Biochemist: The target is a helix-turn-helix domain-containing protein from Eubacteriaceae, possibly just one domain of it, and the binder is an antibody Fv.

Target: MKDDRLYTIAEASEILGCSKNLIYDLINNGLIRGLKLGRLKIRKATLEEFMEKYDGQDLSDFENIRPYTPDQEAAS

Starting design: VH: EVKLVESGGGLVKPGGSLKLSCAASGFTVDNHQMSWIRQTPEKRLEWVATIIPVGGDTYYPDSVKGRFTISKDNARNTLYLQMSSLRSGDTALYYCTRIVYSKYGSHVWGQGTTVTVSS VL: DVLMTQTPLSLPVSLGDQASISCRSSQSLHYDEGPAPLEWYLQKPGQSPKLLIYKVSNRASGVPDRFSGSGSGTDFTLKISRVEAEDLGVYYCFQGLYIPKTFGSGTKLEIK

The two are predicted to dock like this:
């Protein structure tokens, strides 16, 4: 089912479980497409595309985007 | 070591076509926002094209929209700029760039490849 | 298009001087509660441009703390507290908020 809607930056941060600052960083680095409608918004489909593309990736350092390795995560 | 190497520039007549390549090493092109930026003979910097990883969306200024196409080949880890209907105003040094805002890294630029549009 | 106006166009200095470069945008770059995407680049002779400052005041990786950026709305400033020989070149401001993304015309920092 395709339902199209816009999220505020706050709503996107709640969905991703992260800070609003990280959402802005994702937009600035081009990892999520923003939509300017008065205030900055993120289209639902765009957020879903982001999650699909980076599923299984470690985004802790935008310089070094790499597959997430569970053993490495546990050590840190 | 992150590196970008542009190629494919040259001399071309107005109305002609040219395809620029940007070979990337040390990172995966498909993970990043990539751009072409050109520097005119007058040393002005002009943004030319951007491709983002999510959705593969592309963006252009009106001055090149419809004439230039940014694309990538993930198997070759290479960014392209297909240029057509070239004009004298397109004469420039064309840079390939990887866009990163991070405390661990910064944007990467190549050395550029020169396009000269002349009759 | 957003016009990015830099002043001065040429800035002669002696080594060790402070330097200040102004960038003014034709439209406000603060229309949202998020950070303004105002950037500063340095192009040294014979080199490609390199990012110095992003989001008005954040120094890029490896940029010395003698570089600082400030400003809001339409008025932005890059300051160099003590100019060194490696700082010479052309400085560009840049906005990526509005399409087309645009650069300023440049400020050449050179020895007096």
């Amino acid at each position: 089912m395709k339902d199209d809607r816009l999220y505020t930056i706050a709503e996107a941060s709640e969905i991703l479980g992260c800070s609003k600052n990280l959402i802005y960083d994702l937009i600035n680095n081009g990892l999520i497409r923003g939509l300017k409608l008065g205030r900055l918004k993120i289209r639902k489909a765009t957020l879903e595309e982001f999650m699909e593309k980076y599923d299984g990736q470690d985004l802790s350092d935008f310089e070094n985007i790499r597959p997430y390795t569970p053993d490495q995560e546990a050590a840190s | 070591e992150v590196k970008l190497v542009e190629s494919g520039g040259g001399l071309v007549k107005p109305g002609g076509s040219l395809k620029l390549s940007c070979a990337a090493s040390g990172f995966t092109v498909d993970n990043h926002q990539m751009s072409w930026i050109r520097q005119t003979p007058e040393k002005r910097l002009e943004w030319v094209a951007t491709i983002i990883p999510v959705g593969g969306d592309t963006y252009y200024p009106d001055s090149v929209k419809g004439r230039f196409t940014i694309s990538k080949d993930n198997a070759r880890n290479t960014l392209y700029l297909q240029m057509s209907s070239l004009r004298s105003g397109d004469t420039a040094l064309y840079y390939c760039t990887r866009i990163v805002y991070s405390k661990y890294g910064s944007h990467v630029w190549g050395q550029g490849t020169t396009v000269t549009v002349s009759s | 298009d957003v016009l990015m106006t830099q002043t001065p166009l040429s800035l002669p200095v002696s080594l060790g001087d402070q330097a200040s470069i102004s960038c003014r945008s034709s439209q406000s770059l603060h229309y949202d509660e998020g950070p303004a995407p105002l950037e500063w680049y340095l192009q040294k002779p014979g080199q490609s441009p390199k990012l110095l400052i992003y989001k008005v005041s954040n120094r890029a990786s490896g940029v010395p703390d003698r570089f600082s950026g400030s400003g809001s709305g339409t008025d932005f400033t890059l300051k160099i507290s003590r100019v060194e020989a490696e700082d010479l070149g052309v400085y560009y401001c840049f906005q990526g908020l509005y399409i087309p993304k645009t650069f300023g015309s440049g400020t050449k920092l050179e020895i007096k």

Where does the antibody sit?

Structural biologist: On target helices carrying N28, N29, K53 and Y54, and on loops carrying R33, L40 and D61 to I65. Numbering runs sequentially along each chain, without an antibody scheme. All structures and binding effects here are computed, and none has been tested experimentally.

Biochemist: What does heavy D57W do? That CDR-H2 aspartate packs against target R33 and forms a salt bridge with it.

Structural biologist: It is predicted to strengthen binding greatly, making this the best design so far. W57 lies against R33, heavy Y59 gains a hydrogen bond to that arginine, and light E33 pairs with target K20. A broad aromatic face probably suits arginine better than an exposed salt bridge does.

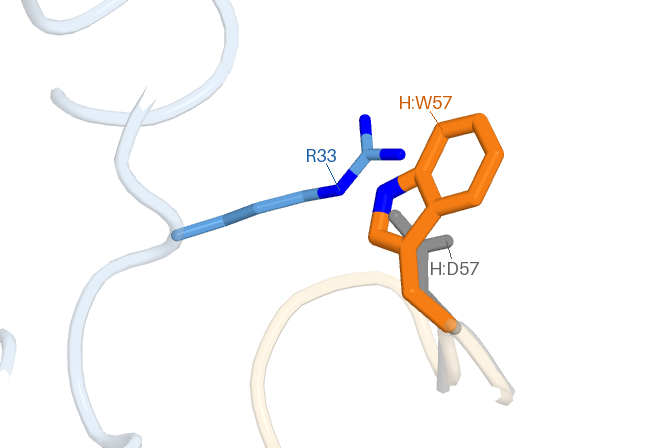
Heavy D57W beside target R33, with the old side chain gray, the new one orange and target residues blue. Each close-up shows one of several predicted models, with close polar atoms joined by dashes; the text counts only contacts that most of the models share.

Biochemist: With W57 kept, what about heavy Y101L+Y104D+S106N in CDR-H3? Y101 rests on target N28 and N29, Y104 on D61, and S106 grazes E63.

Structural biologist: Together they are predicted to weaken binding. L101 keeps a backbone hydrogen bond to N29 but packs only against N28, D104 loses contact, and N106 changes little. Losing two rings may be the cost, and aspartate is an awkward neighbor for D61.

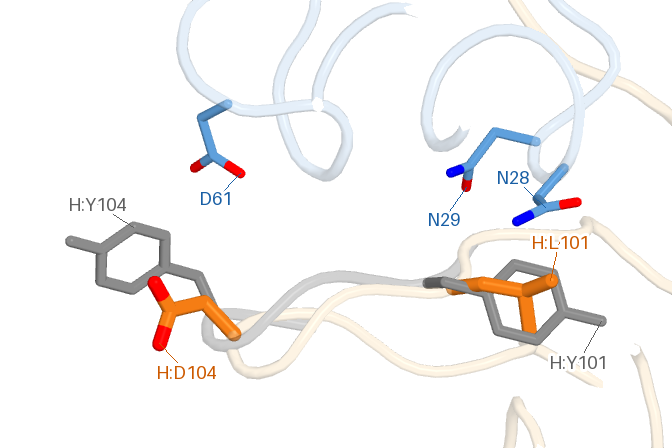
Heavy Y101L+Y104D with target N28, N29 and D61.

Biochemist: In CDR-H1, D30 forms a salt bridge with target K53, H32 touches I65, and Q33 touches N29 and G30. How does heavy D30H+H32L+Q33L fare?

Structural biologist: Much weaker binding is predicted. H30 lets go of K53, L32 leaves I65, and L33 keeps only N29. The lost charge pair is a plausible cause, though the mutations cannot be separated.

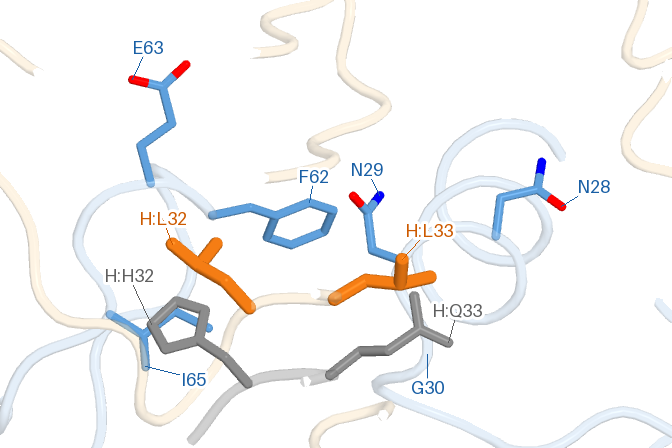
Heavy Q33L+H32L with target N28, N29, G30 and nearby loop residues.

Biochemist: And heavy W57D+G105A with light E33A? W57 covers target R33, G105 brushes E63, and light E33, in CDR-L1, pairs with K20 and R39.

Structural biologist: This variant is predicted to weaken binding. D57 regains its salt bridge, A105 has no lasting contact, and light A33 touches target Y24 instead of the basic residues. Giving up the tryptophan probably contributes, as may the missing glutamate.

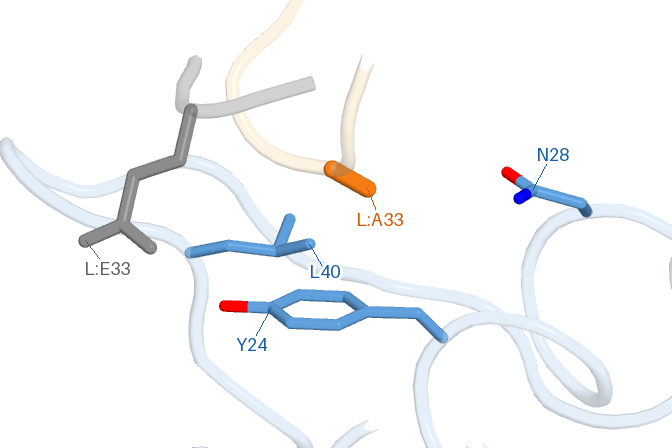
Light E33A near target Y24, N28 and L40, with the old binder laid onto the new pose.

Biochemist: Heavy Y59, beside CDR-H2's tryptophan, hydrogen-bonds to target R33. What happens with Y59T?

Structural biologist: Predicted binding is essentially unchanged, and the mutation is not kept. Threonine makes no stable contact, so that hydrogen bond seems dispensable.

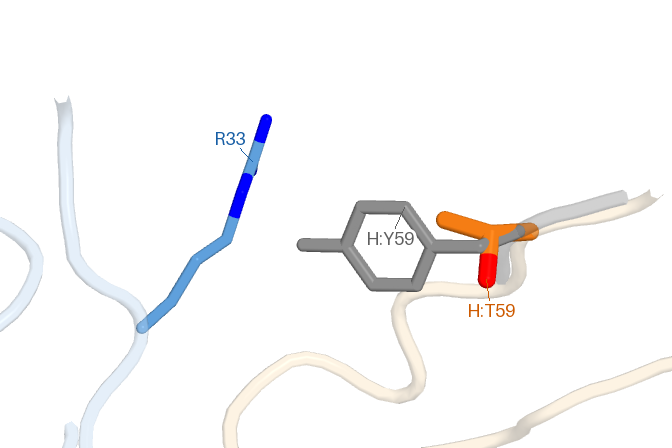
Heavy Y59T near target R33.

Biochemist: Suppose that same tyrosine changes in heavy Y59W+I99Q+G105N. I99 only skims target N29, and G105 skims E63.

Structural biologist: The combination is predicted to weaken binding sharply. W59 packs against R33, N105 against E63, and Q99 stays marginal, while heavy Y104 leaves D61. The contacts hardly explain so large a drop; replacing glycine might distort CDR-H3.

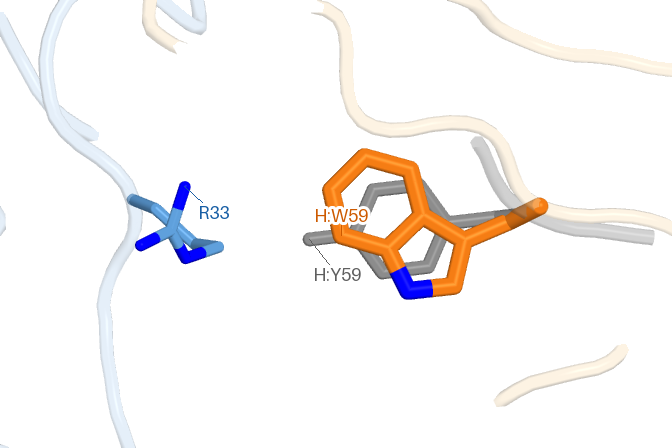
Heavy Y59W next to target R33.

Biochemist: What about light P35R? This CDR-L1 proline has no regular partner on the target.

Structural biologist: Binding is predicted to stay about level, so proline remains. The arginine finds no partner either, which probably explains it.

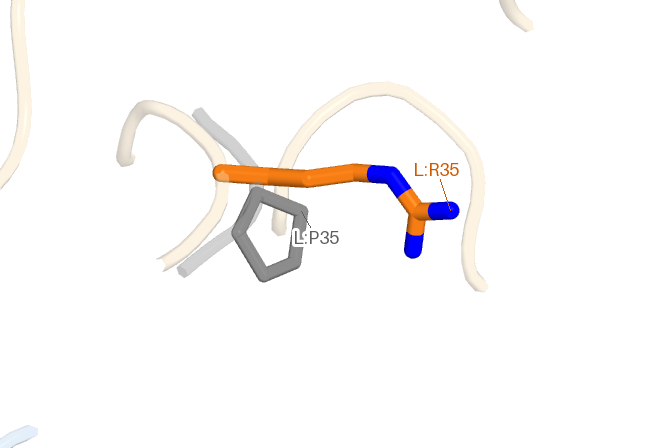
Light P35R, with no target residue close enough to draw.

Biochemist: How about heavy Y101H+S102D+G105T? Y101 lies on target N28 and N29, S102 hydrogen-bonds to D61, and G105 is at the edge of E63.

Structural biologist: They are predicted to weaken binding severely. H101 preserves the tyrosine's contacts and T105 makes none. D102 reaches target F62 but puts its negative charge beside D61, and heavy Y104 loses that aspartate. Repulsion is a likely contributor.

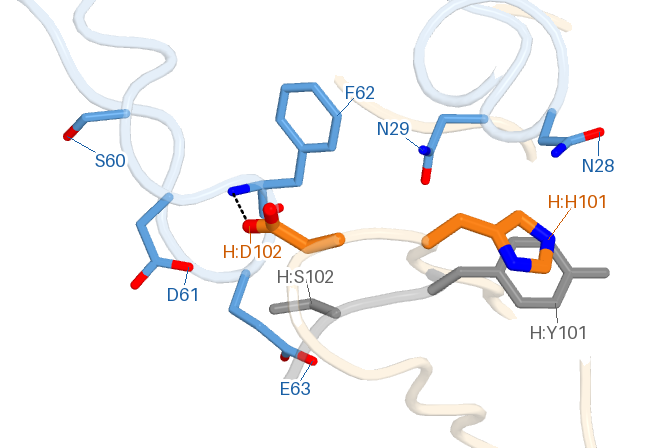
Heavy Y101H+S102D with target N28, N29, D61 and F62.

Biochemist: And heavy Y101L alone, replacing the ring on target N28 and N29?

Structural biologist: By itself it is predicted to weaken binding. The backbone hydrogen bond survives, but packing against N29 disappears, as does heavy Y104's contact with D61. Tyrosine seems to cover both amides and may help position the loop.

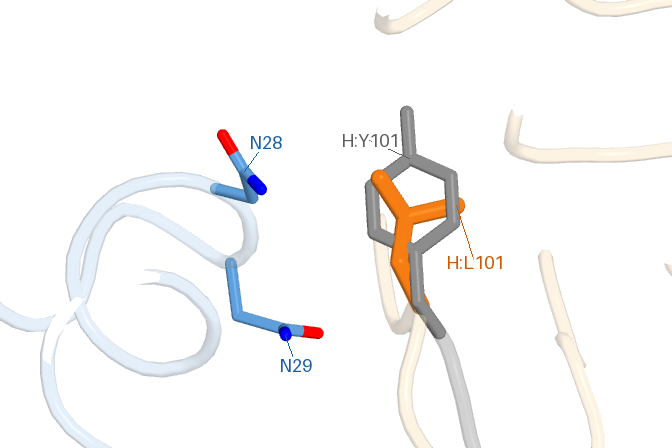
Heavy Y101L with target N28 and N29.

Biochemist: Heavy I52 in CDR-H2 sits against target G30 and R33. What does I52F do?

Structural biologist: The prediction is weaker binding. F52 touches G30 but not R33, and light E33 loses target K20. The ring may fit poorly here and shift the antibody.

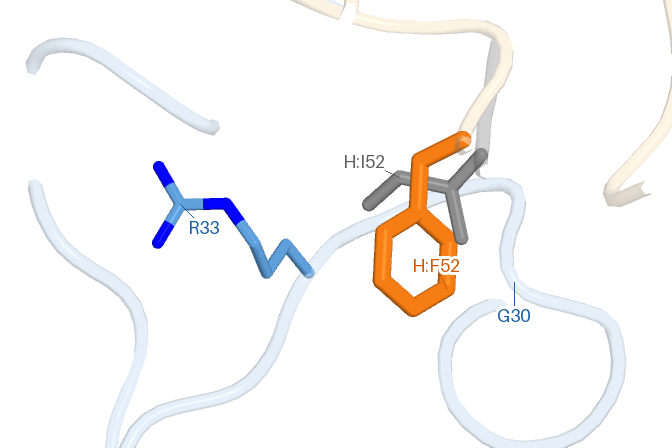
Heavy I52F with target G30 and R33.

Biochemist: Consider heavy G55S+Y59L+G105L. The glycines lightly touch target E49 and E63, respectively, and Y59 bonds to R33.

Structural biologist: That is predicted to weaken binding drastically. The antibody has no reliable placement, so I cannot describe new contacts. Since position 59 tolerates threonine, I suspect the loops need one or both glycines.

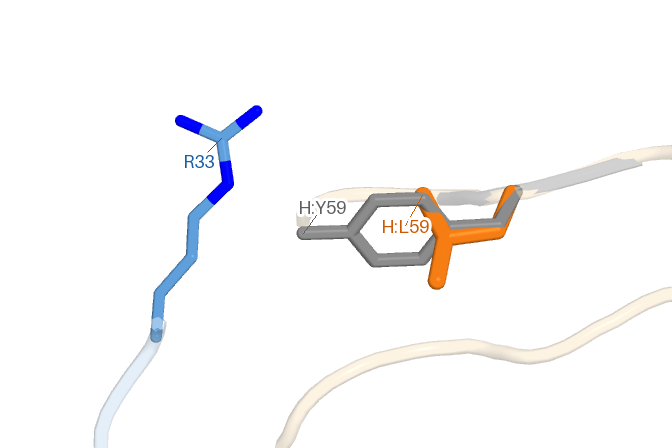
Heavy Y59L near target R33, with the variant laid onto the earlier design's pose.

Biochemist: What of heavy Y59P+S102G with light Y31P? The heavy residues hydrogen-bond to target R33 and D61, and Y31 in CDR-L1 leans on Y24.

Structural biologist: Binding is predicted to weaken. Neither proline holds the target, G102 makes only glancing contacts, and heavy R98 loses its salt bridge to target E63. Removing those side chains while constraining the backbone could account for it.

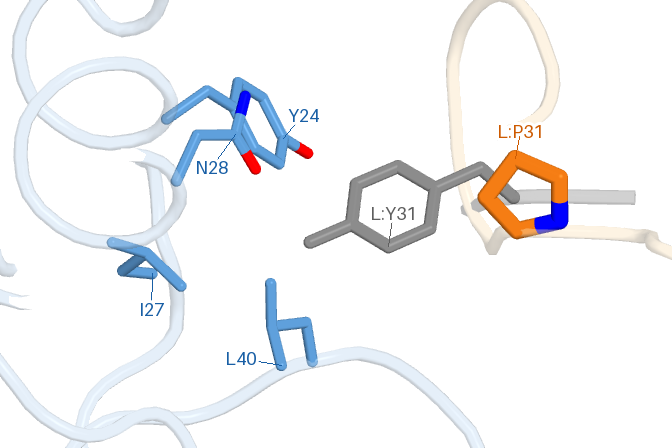
Light Y31P with target Y24, I27, N28 and L40.

Biochemist: And heavy D30W+H32F+P53M? D30 pairs with target K53, H32 meets I65, and P53 in CDR-H2 nestles against L31 and K53.

Structural biologist: The predicted loss of binding is large, and the complex is too uncertain to read contacts from. Added bulk, the missing charge or a looser CDR-H2 could each be responsible.

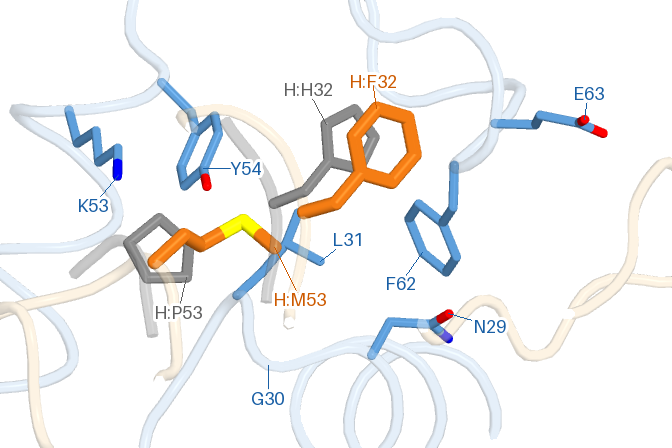
Heavy P53M+H32F with target L31, K53, Y54 and neighboring residues.

Biochemist: What about heavy S106N with light P35R+L97F? S106 grazes target E63, while P35 and CDR-L3's L97 have no consistent contact.

Structural biologist: These are predicted to strengthen binding, and all three join W57 in the best design so far. R35 now hydrogen-bonds to target N21 and packs against Y24, F97 rests on K36, and N106 remains peripheral. The wider light-chain footprint probably helps, but P35R alone makes no predicted difference, so no single mutation earns the credit.

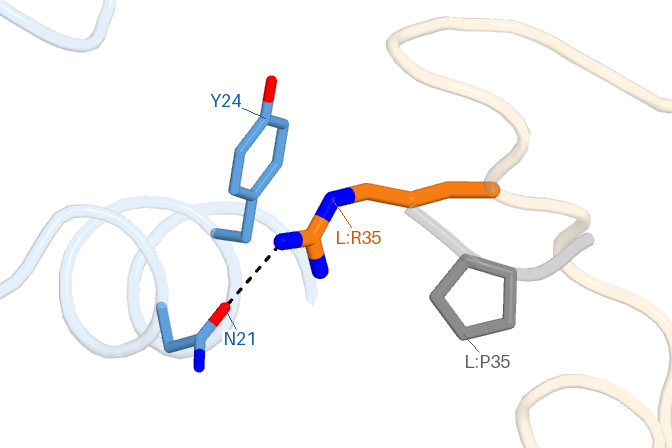
Light P35R with target N21 and Y24.

Biochemist: On that background, what does light D32G do? This CDR-L1 aspartate pairs with target R39, hydrogen-bonds to Y24 and the L40 backbone, and packs against both.

Structural biologist: It is predicted to weaken binding greatly. Glycine merely brushes Y24, and neighboring light Y31 and E33 lose contacts too. The carboxylate appears to anchor the loop.

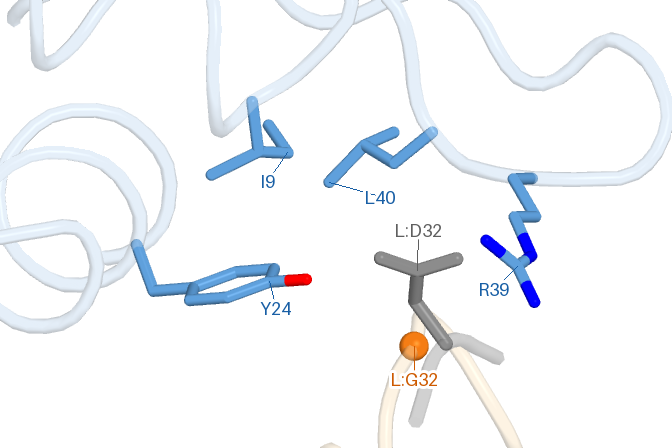
Light D32G with target I9, Y24, R39 and L40.

Biochemist: And heavy Y101T+S102Y with light Y98E? Y101 covers target N28 and N29, S102 bonds to D61, and Y98 in CDR-L3 just reaches K36.

Structural biologist: Overall, they are predicted to weaken binding. Y102 packs against target L22, D25 and F62, and E98 pairs with K36, but T101 retains only its backbone bond. Heavy R98's salt bridge and Y104's packing also go. The new contacts apparently cannot make up for those lost.

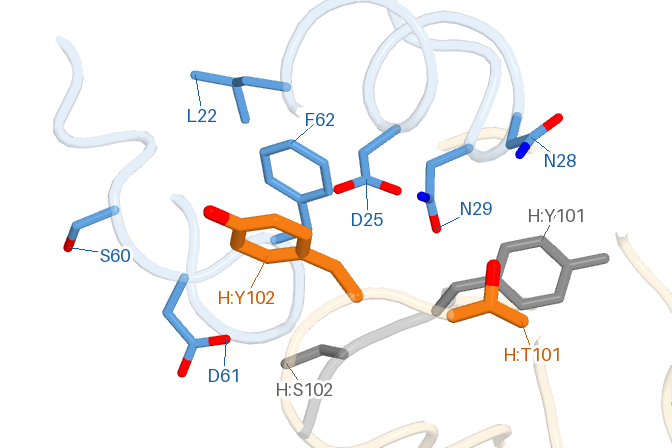
Heavy S102Y+Y101T with target L22, D25, N28, N29, D61 and F62.

Biochemist: Which design comes out best, then?

Structural biologist: The one with heavy D57W+S106N and light P35R+L97F. Its interface is modeled with confidence, and it is predicted to bind much more strongly than the starting design.

Final design: VH: EVKLVESGGGLVKPGGSLKLSCAASGFTVDNHQMSWIRQTPEKRLEWVATIIPVGGWTYYPDSVKGRFTISKDNARNTLYLQMSSLRSGDTALYYCTRIVYSKYGNHVWGQGTTVTVSS VL: DVLMTQTPLSLPVSLGDQASISCRSSQSLHYDEGRAPLEWYLQKPGQSPKLLIYKVSNRASGVPDRFSGSGSGTDFTLKISRVEAEDLGVYYCFQGFYIPKTFGSGTKLEIK

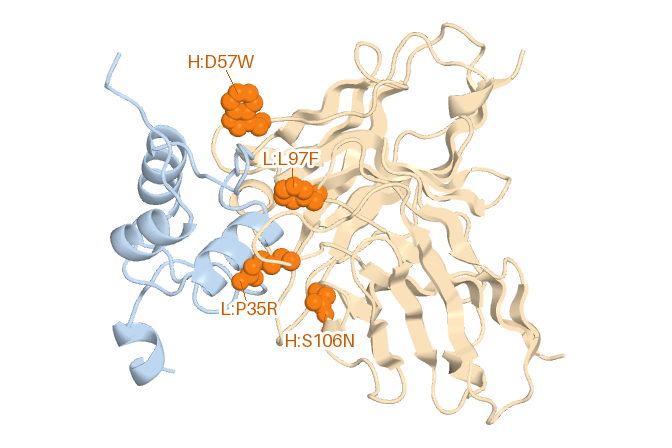
The final complex, with the target pale blue, the binder pale orange and side chains differing from the start as orange spheres.

Biochemist: What does this target want from a binder?

Structural biologist: The predictions favor tryptophan at heavy 57 and isoleucine at heavy 52 against target R33, tyrosine at heavy 101 over N28 and N29, and aspartate at light 32 among Y24, R39 and L40. Heavy Y59 is replaceable, at least by threonine.

Combined mutations give less certain support for acids at heavy 30 and light 33 facing target lysines, heavy Y104 against D61, and light R35 with F97 reaching N21, Y24 and K36. They also argue against placing acids beside target D61, replacing heavy glycines 55 and 105, or adding bulk around target K53.